A nanobody against an insect nuclear receptor domain-containing protein

The target was a nuclear receptor domain-containing protein from Hexapoda, possibly a single domain of it: MDIPCKVCGDRSSGKHYGIYSCDGCSGFFKRSIHRNRVYTCKAQGELKGRCPIDKTHRNQCRACRLTKCFQSAMNKDGEY

The starting nanobody, numbered sequentially along its chain, was: EVQLVESGGGLVQAGGSLRLSCVASGITIGTHVMAWYRQPPGNERDWVATILRSMTQEADSVKGRFTVSRDNAKNTLYLQMNSLEPEDTATYYCWDLNASIWGQGTLVTVSS

This is the structural model for those sequences.
Amino acid sequence: MDIPCKVCGDRSSGKHYGIYSCDGCSGFFKRSIHRNRVYTCKAQGELKGRCPIDKTHRNQCRACRLTKCFQSAMNKDGEY
Amino acid sequence: EVQLVESGGGLVQAGGSLRLSCVASGITIGTHVMAWYRQPPGNERDWVATILRSMTQEADSVKGRFTVSRDNAKNTLYLQMNSLEPEDTATYYCWDLNASIWGQGTLVTVSS
């Protein structure tokens, strides 16, 4: 049974940071909160802050990807 | 006009406390992912804390000393900073991740 990543819907590799997530999204979250990077959404109009985050689009807006990590309840301490 | 306005920064001695405020206007922030970041002099912005509804997370460097909260009736995000250290000196910014907007920043200087 393939449990989808709560962030992007890709195949999850297990629970990371308290949710089922793929290695891509769990690694992205780790780097974002460890390396303290600032991201800016570059979308225009109605899409600003609403970029699609799925397997094929997750790398196109890091700001929206990080937002979705938090919205999906990723927690650096692994709480659920 | 949508904006976030930080306040409450200033000069404080090591060991002291400050509470920062971030007042939002033109948007309602109660259901948004809200965060505090800080930019030490000459450095990049660093993540400090995030709040979503009642769930909070804090960077390891400030955990136990800083507390993020919000007052939805006042549409305001707070950062309570205790046991301040000189390394906490920075400009502190609030960020609404859902709306993708930043405040102007408020300077905190911690002297020894």

All structures and all gains or losses in binding came from computation, not experiment.

1. The first variant carried Leu52Phe + Glu58Leu in the binder's CDR2. Leu52 had grazed target Phe70 and Gln71, and Glu58 had hydrogen-bonded through its backbone to target Lys76. The variant was expected to be a stronger binder and became the baseline. Phe52 and binder Val33 now rested against Gln71, while Leu58 kept the backbone bond. The broader ring may have covered Gln71 better, although neither change was tested alone.

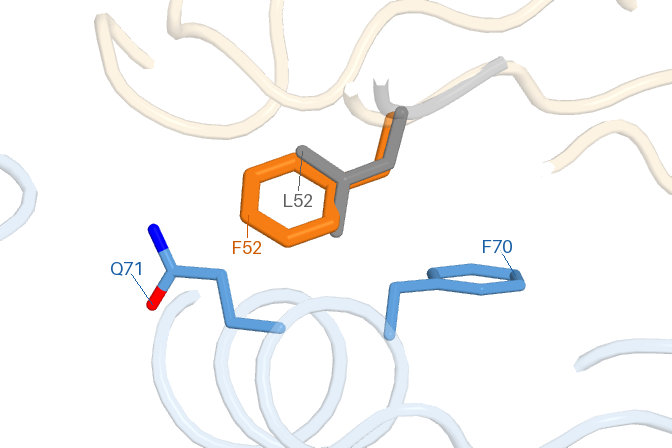
Leu52Phe beside target Phe70 and Gln71, with the old side chain gray, the new one orange and target residues blue. Dashes in these pictures mark polar contacts in a single prediction; the description keeps to bonds found in a majority of the models.

2. Thr50Ile + Thr56Phe replaced two CDR2 threonines, the first lying against target Phe70 and the second without a lasting contact. A much stronger binder was predicted, and both changes were kept. Ile50 stayed on Phe70, plausibly a better match for that nonpolar ring, while Phe56 only brushed target Asn75. Binder Tyr37 and Trp95 took over from Arg45 on target Val38, and binder Ser100 reached target Thr40. Binder Asp46 and Gln57 lost their packing against target Asn36 and Phe70, respectively.

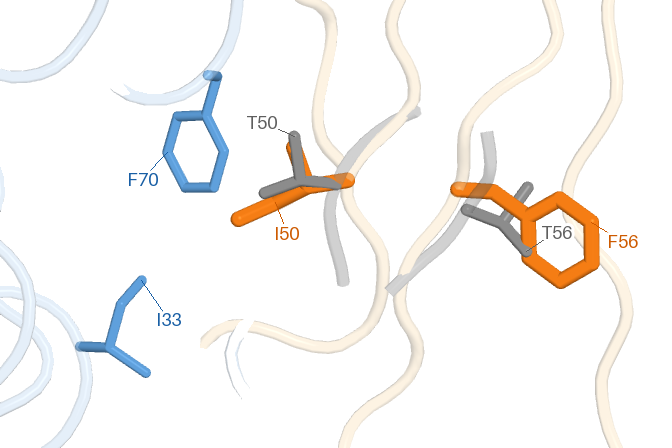
Thr50Ile + Thr56Phe with target Ile33 and Phe70.

3. Phe56Leu exchanged the CDR2 ring that skimmed target Asn75 for an aliphatic side chain. This variant was expected to bind much more weakly than the baseline. Leu56 found no steady partner, although binder Trp47 gained a hydrogen bond to the backbone of target Ile33 and binder Gln57 returned to target Phe70. These contacts did not explain so large a loss.

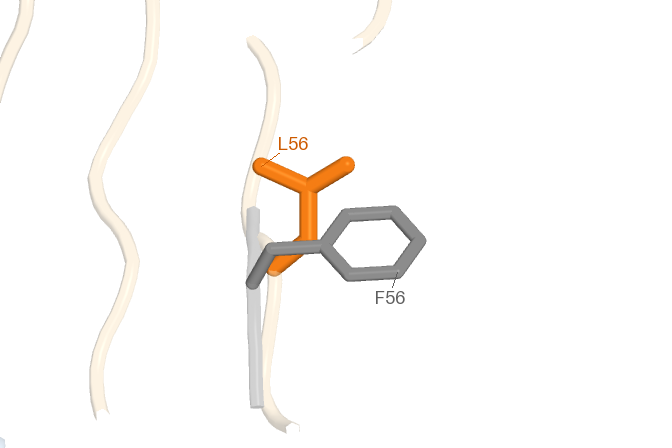
Phe56Leu, with no target residue near enough to be drawn.

4. Asn98Asp + Ser100Lys put charges into CDR3. Asn98 had lightly touched target Gly49, Thr67 and Gln71, while Ser100 had sat against target Thr40 and hydrogen-bonded to the backbone of Cys41. The prediction was for a far weaker binder. The variant could not be placed reliably on the target. Lysine may have been too long for the serine's niche, or either charge too costly to shield from water.

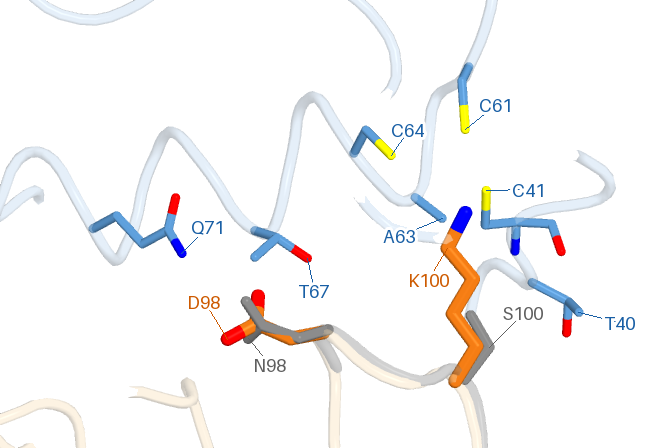
Asn98Asp + Ser100Lys laid onto the baseline's pose, near target Thr40, Cys41, Thr67 and Gln71.

5. Leu97Phe enlarged a CDR3 residue that had contacted target Phe70 and made a backbone hydrogen bond to Thr67. Expected to be a stronger binder, this variant became the new baseline. Phe97 gave up the bond but lay across target Leu66, Thr67 and Phe70, probably covering that helical face more fully. In the binder's framework, Asp46 regained target Asn36 and Trp47 bonded to the backbone of target Ile33.

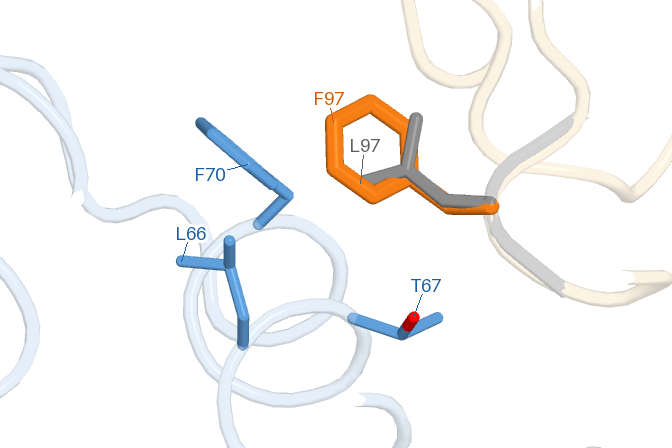
Leu97Phe with target Leu66, Thr67 and Phe70.

6. Phe56Val + Ser100Ala removed the CDR2 ring that grazed target Asn75 and Tyr80, and the hydroxyl of the CDR3 serine at target Thr40 and Cys41. Predicted binding fell sharply. Val56 still brushed Asn75, but Ala100 held no contact. Binder Val33, Met55 and Trp95 parted from target Thr67, Tyr80 and Val38, respectively, though binder Gln57 regained target Phe70. Losing the hydrogen bond to Cys41 probably contributed.

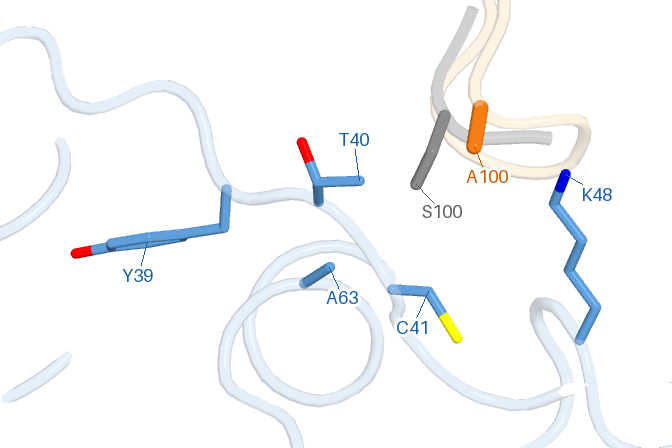
Ser100Ala with target Tyr39, Thr40, Cys41, Lys48 and Ala63.

7. Ile50Val + Gln57Glu altered CDR2, where Ile50 had leaned on target Phe70. Gln57 had lain against target Asn75 and hydrogen-bonded to Tyr80 and the backbones of Met74 and Lys76. The result was expected to be a much weaker binder, and no dependable bound structure emerged. Glutamate cannot donate hydrogen bonds as glutamine does, and valine offers less nonpolar surface than isoleucine, so either change could have been responsible.

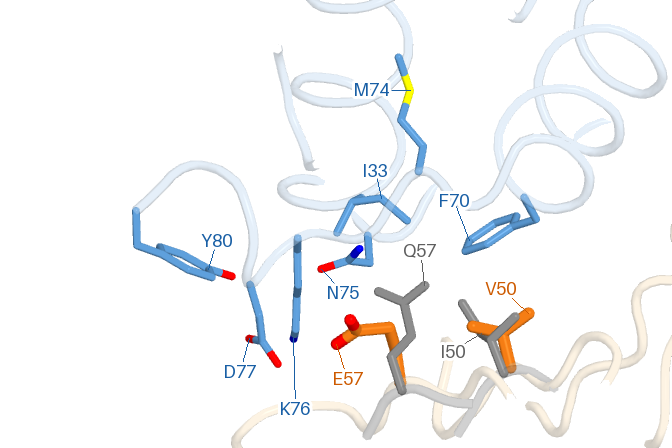
Ile50Val + Gln57Glu with target residues including Phe70, Met74, Lys76 and Tyr80.

8. Gln57Asp + Ala59Trp changed the same glutamine, bonded to target Met74, Lys76 and Tyr80, along with a CDR2 alanine that just reached Lys76. A weaker binder was expected. Asp57 packed and hydrogen-bonded with target Asn75 and Lys76, but lost Met74 and Tyr80 and came close to target Asp77, which may have repelled it. Trp59, despite its size, only skimmed target Ile33.

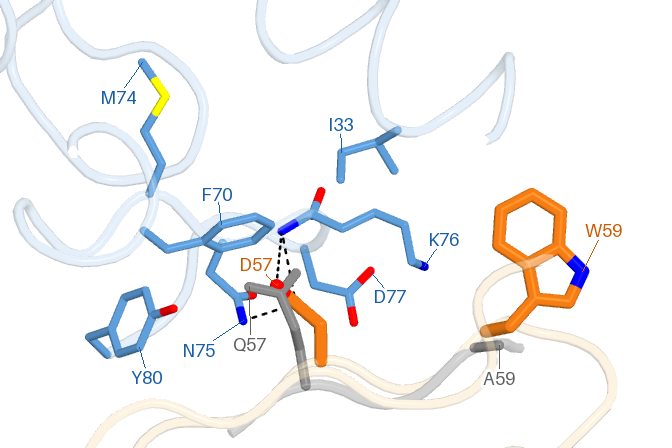
Gln57Asp + Ala59Trp with target residues including Ile33, Asn75, Lys76 and Asp77.

9. Phe56Val was next made alone, at the CDR2 position in light contact with target Asn75 and Tyr80. It was expected to weaken binding. Val56 still grazed Asn75 but no longer Tyr80, a small difference that hardly accounted for the result. The loss was milder than in variant 6, suggesting that Ser100Ala had carried its own cost there.

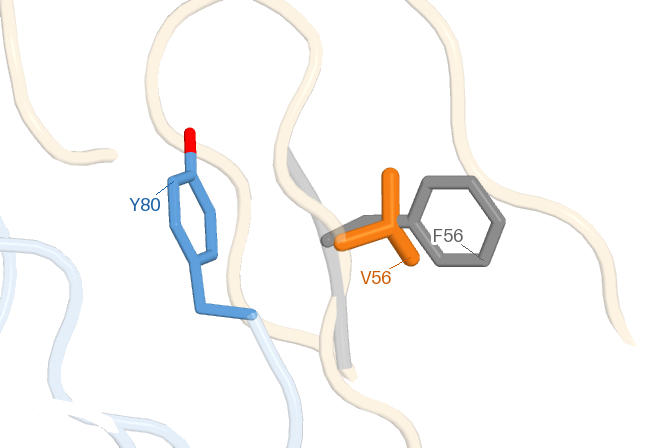
Phe56Val with target Tyr80.

10. Met55Ala + Ser100Ala shortened a CDR2 methionine resting on target Ala73 and Tyr80, and the CDR3 serine engaged with target Thr40 and Cys41. This pair was predicted to give a far weaker binder. Neither alanine kept a steady contact, and binder Val33 left target Thr67. A methyl group presumably could supply neither the methionine's reach nor the serine's hydrogen bond.

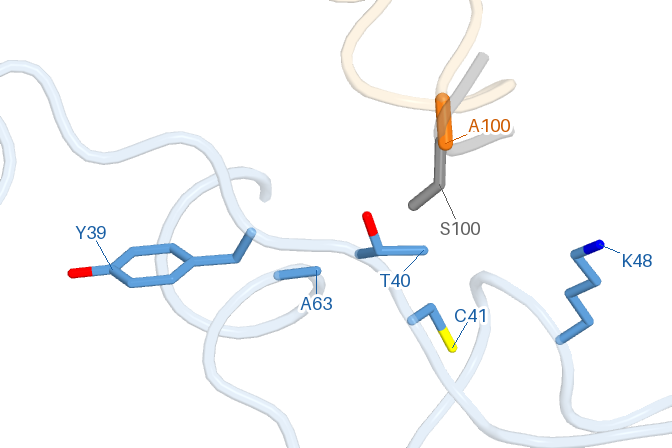
Ser100Ala near target Tyr39, Thr40 and Cys41.

11. Gln57Tyr + Leu58Tyr placed adjacent rings in CDR2. Gln57 had bonded to target Met74, Lys76 and Tyr80, whereas Leu58 had scarcely met Lys76. Binding was expected to be much weaker. Tyr57 lay against target Phe70 and Asn75 and kept the bond to Met74, but not those to Lys76 and Tyr80, and Tyr58 stayed peripheral. Binder Val33 and Met55 lost target Thr67 and Tyr80, respectively. The added packing apparently did not repay these losses.

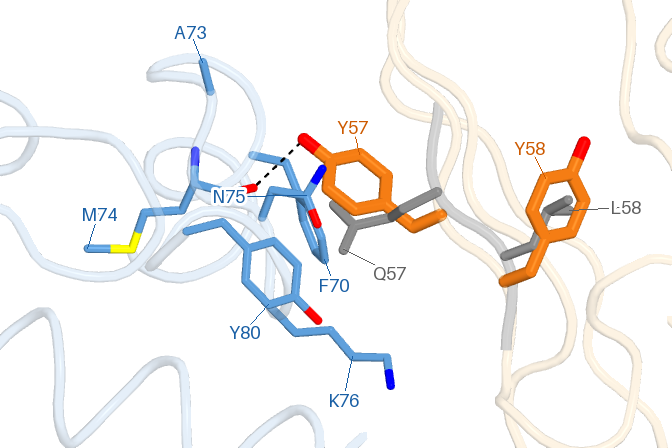
Gln57Tyr + Leu58Tyr with target residues including Phe70, Met74, Asn75 and Lys76.

12. Phe97Ser + Ser100Ile replaced the CDR3 ring spanning target Leu66, Thr67 and Phe70, together with the serine at target Thr40 and Cys41. The variant was expected to be a far weaker binder, and its position on the target was uncertain. A small polar residue probably suited the largely nonpolar helix face poorly, while isoleucine brought bulk and no hydroxyl to a hydrogen-bonding site.

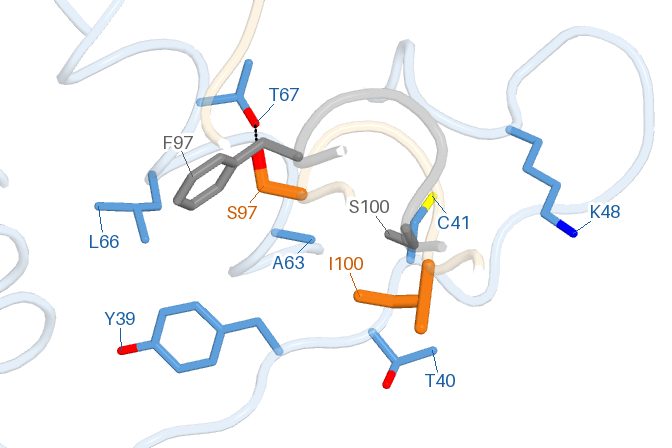
Phe97Ser + Ser100Ile with target residues including Thr40, Cys41, Leu66 and Thr67.

13. Ala99Ser added a hydroxyl to a CDR3 residue in glancing contact with target Lys48. A much weaker binder was predicted. Ser99 touched Lys48 just as lightly, so the contacts offered no explanation. An effect on the loop's preferred shape was one possibility.

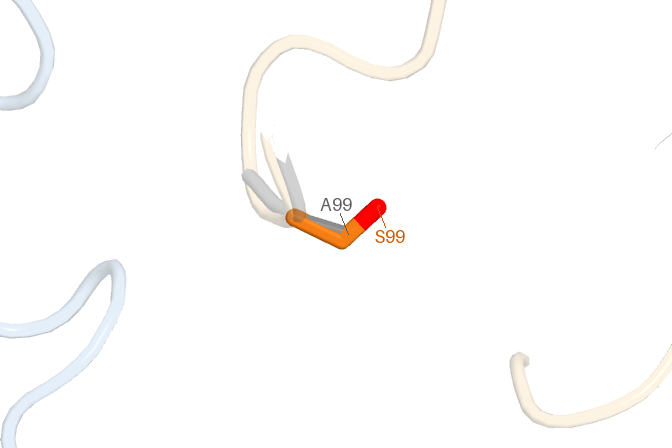
Ala99Ser, with no target residue close enough to appear.

14. Phe52Tyr + Phe97Asn changed the CDR2 ring on target Gln71 and the CDR3 ring on target Leu66, Thr67 and Phe70. Expected binding dropped steeply. Tyr52 stayed on Gln71, but Asn97 traded the helix packing for a hydrogen bond to Thr67. Binder Trp47 also lost target Ile33, and binder Met55 lost target Tyr80. Position 97 seemed the likelier cause, though the changes were not separated.

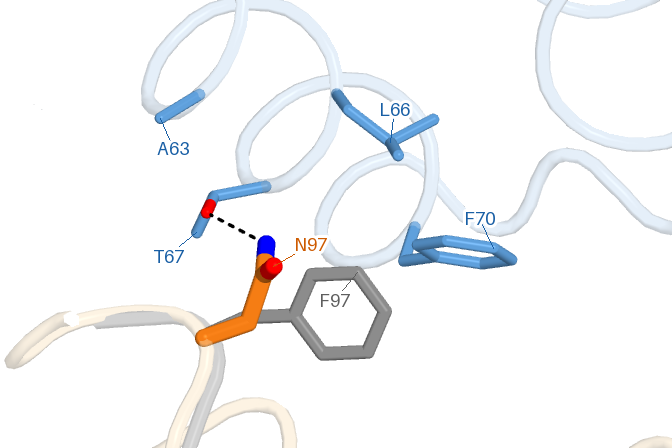
Phe97Asn with target Ala63, Leu66, Thr67 and Phe70.

15. Phe97Ile put a branched nonpolar side chain in place of the ring lying across target Leu66, Thr67 and Phe70. The variant was expected to be a much weaker binder. Ile97 retained Thr67 and Phe70 but missed Leu66, and binder Val33 and Met55 came away from target Thr67 and Tyr80. Together with the earlier leucine, this suggested that the site favored a ring's breadth over hydrophobicity alone.

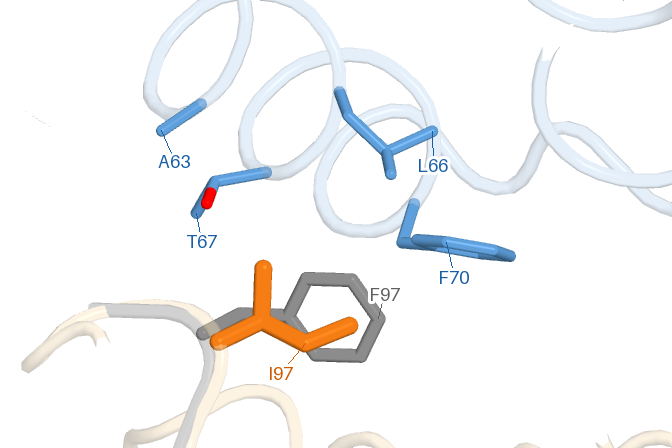
Phe97Ile with target Ala63, Leu66, Thr67 and Phe70.

16. Met55Gln + Asn98Gly changed the CDR2 methionine on target Ala73 and Tyr80, and the CDR3 asparagine that brushed target Lys48, Gly49, Thr67 and Gln71. Weaker binding was predicted. Gln55 kept only Ala73, Gly98 grazed only Lys48 and Gly49, and binder Val33 lost Thr67. The polar amide may have suited Tyr80 less well, or glycine may have loosened the loop.

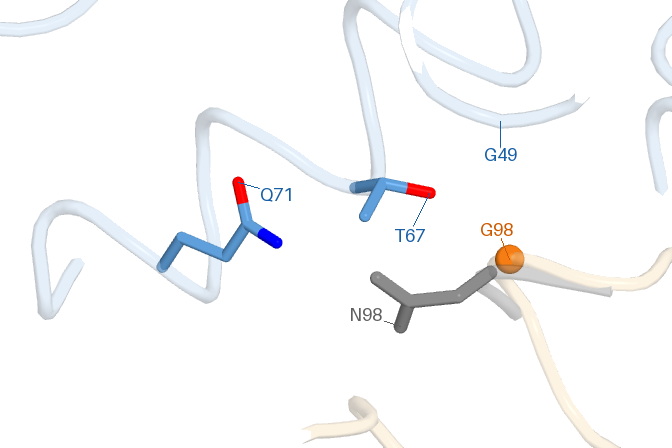
Asn98Gly with target Gly49, Thr67 and Gln71.

The best design was variant 5, carrying Thr50Ile + Leu52Phe + Thr56Phe + Glu58Leu + Leu97Phe. It was expected to be a much stronger binder than the starting nanobody, and its interface was modelled with confidence. Its sequence was: EVQLVESGGGLVQAGGSLRLSCVASGITIGTHVMAWYRQPPGNERDWVAIIFRSMFQLADSVKGRFTVSRDNAKNTLYLQMNSLEPEDTATYYCWDFNASIWGQGTLVTVSS

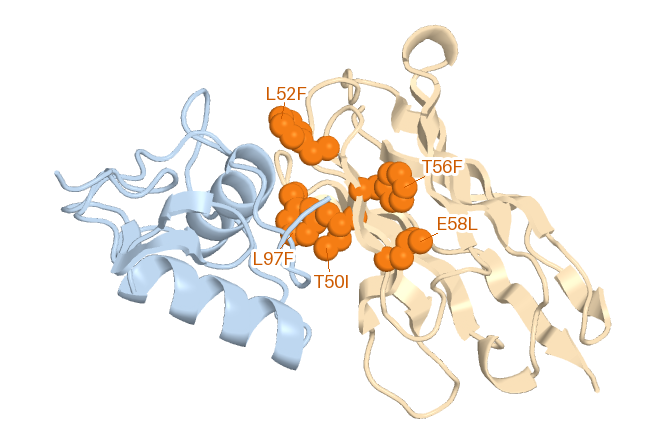
The final complex, with the target pale blue, the binder pale orange and the side chains that differ from the start as orange spheres.

Against the target helix bearing Leu66, Thr67, Phe70 and Gln71, the predictions favored broad nonpolar cover. The clearest case was binder Phe97, which outdid both leucine and isoleucine in single changes. Binder Val33, Ile50 and Phe52 completed this surface, though the last two were never assessed alone.

Against the target's loops, they favored well-placed neutral hydrogen-bonding groups: binder Gln57 for target Met74, Lys76 and Tyr80, and the small binder Ser100 for target Cys41. The long, nonpolar binder Met55 covered target Ala73 and Tyr80. Evidence for these positions came from paired changes, whereas single changes supported binder Phe56 and Ala99 despite their faint contacts. Among the unvaried binder residues, Tyr37, Trp95 and Trp102 gathered around target Val38, Asp46 and Trp47 met the region of target Ile33 and Asn36, and Asp60 and Lys63 formed salt bridges with target Lys76 and Asp77.

The predictions argued against smaller side chains at binder positions 56 and 97 and against serine at 99. Less directly, they disfavored an acid or a bulky ring at 57, a short or polar residue at 55, and loss of the hydroxyl at 100.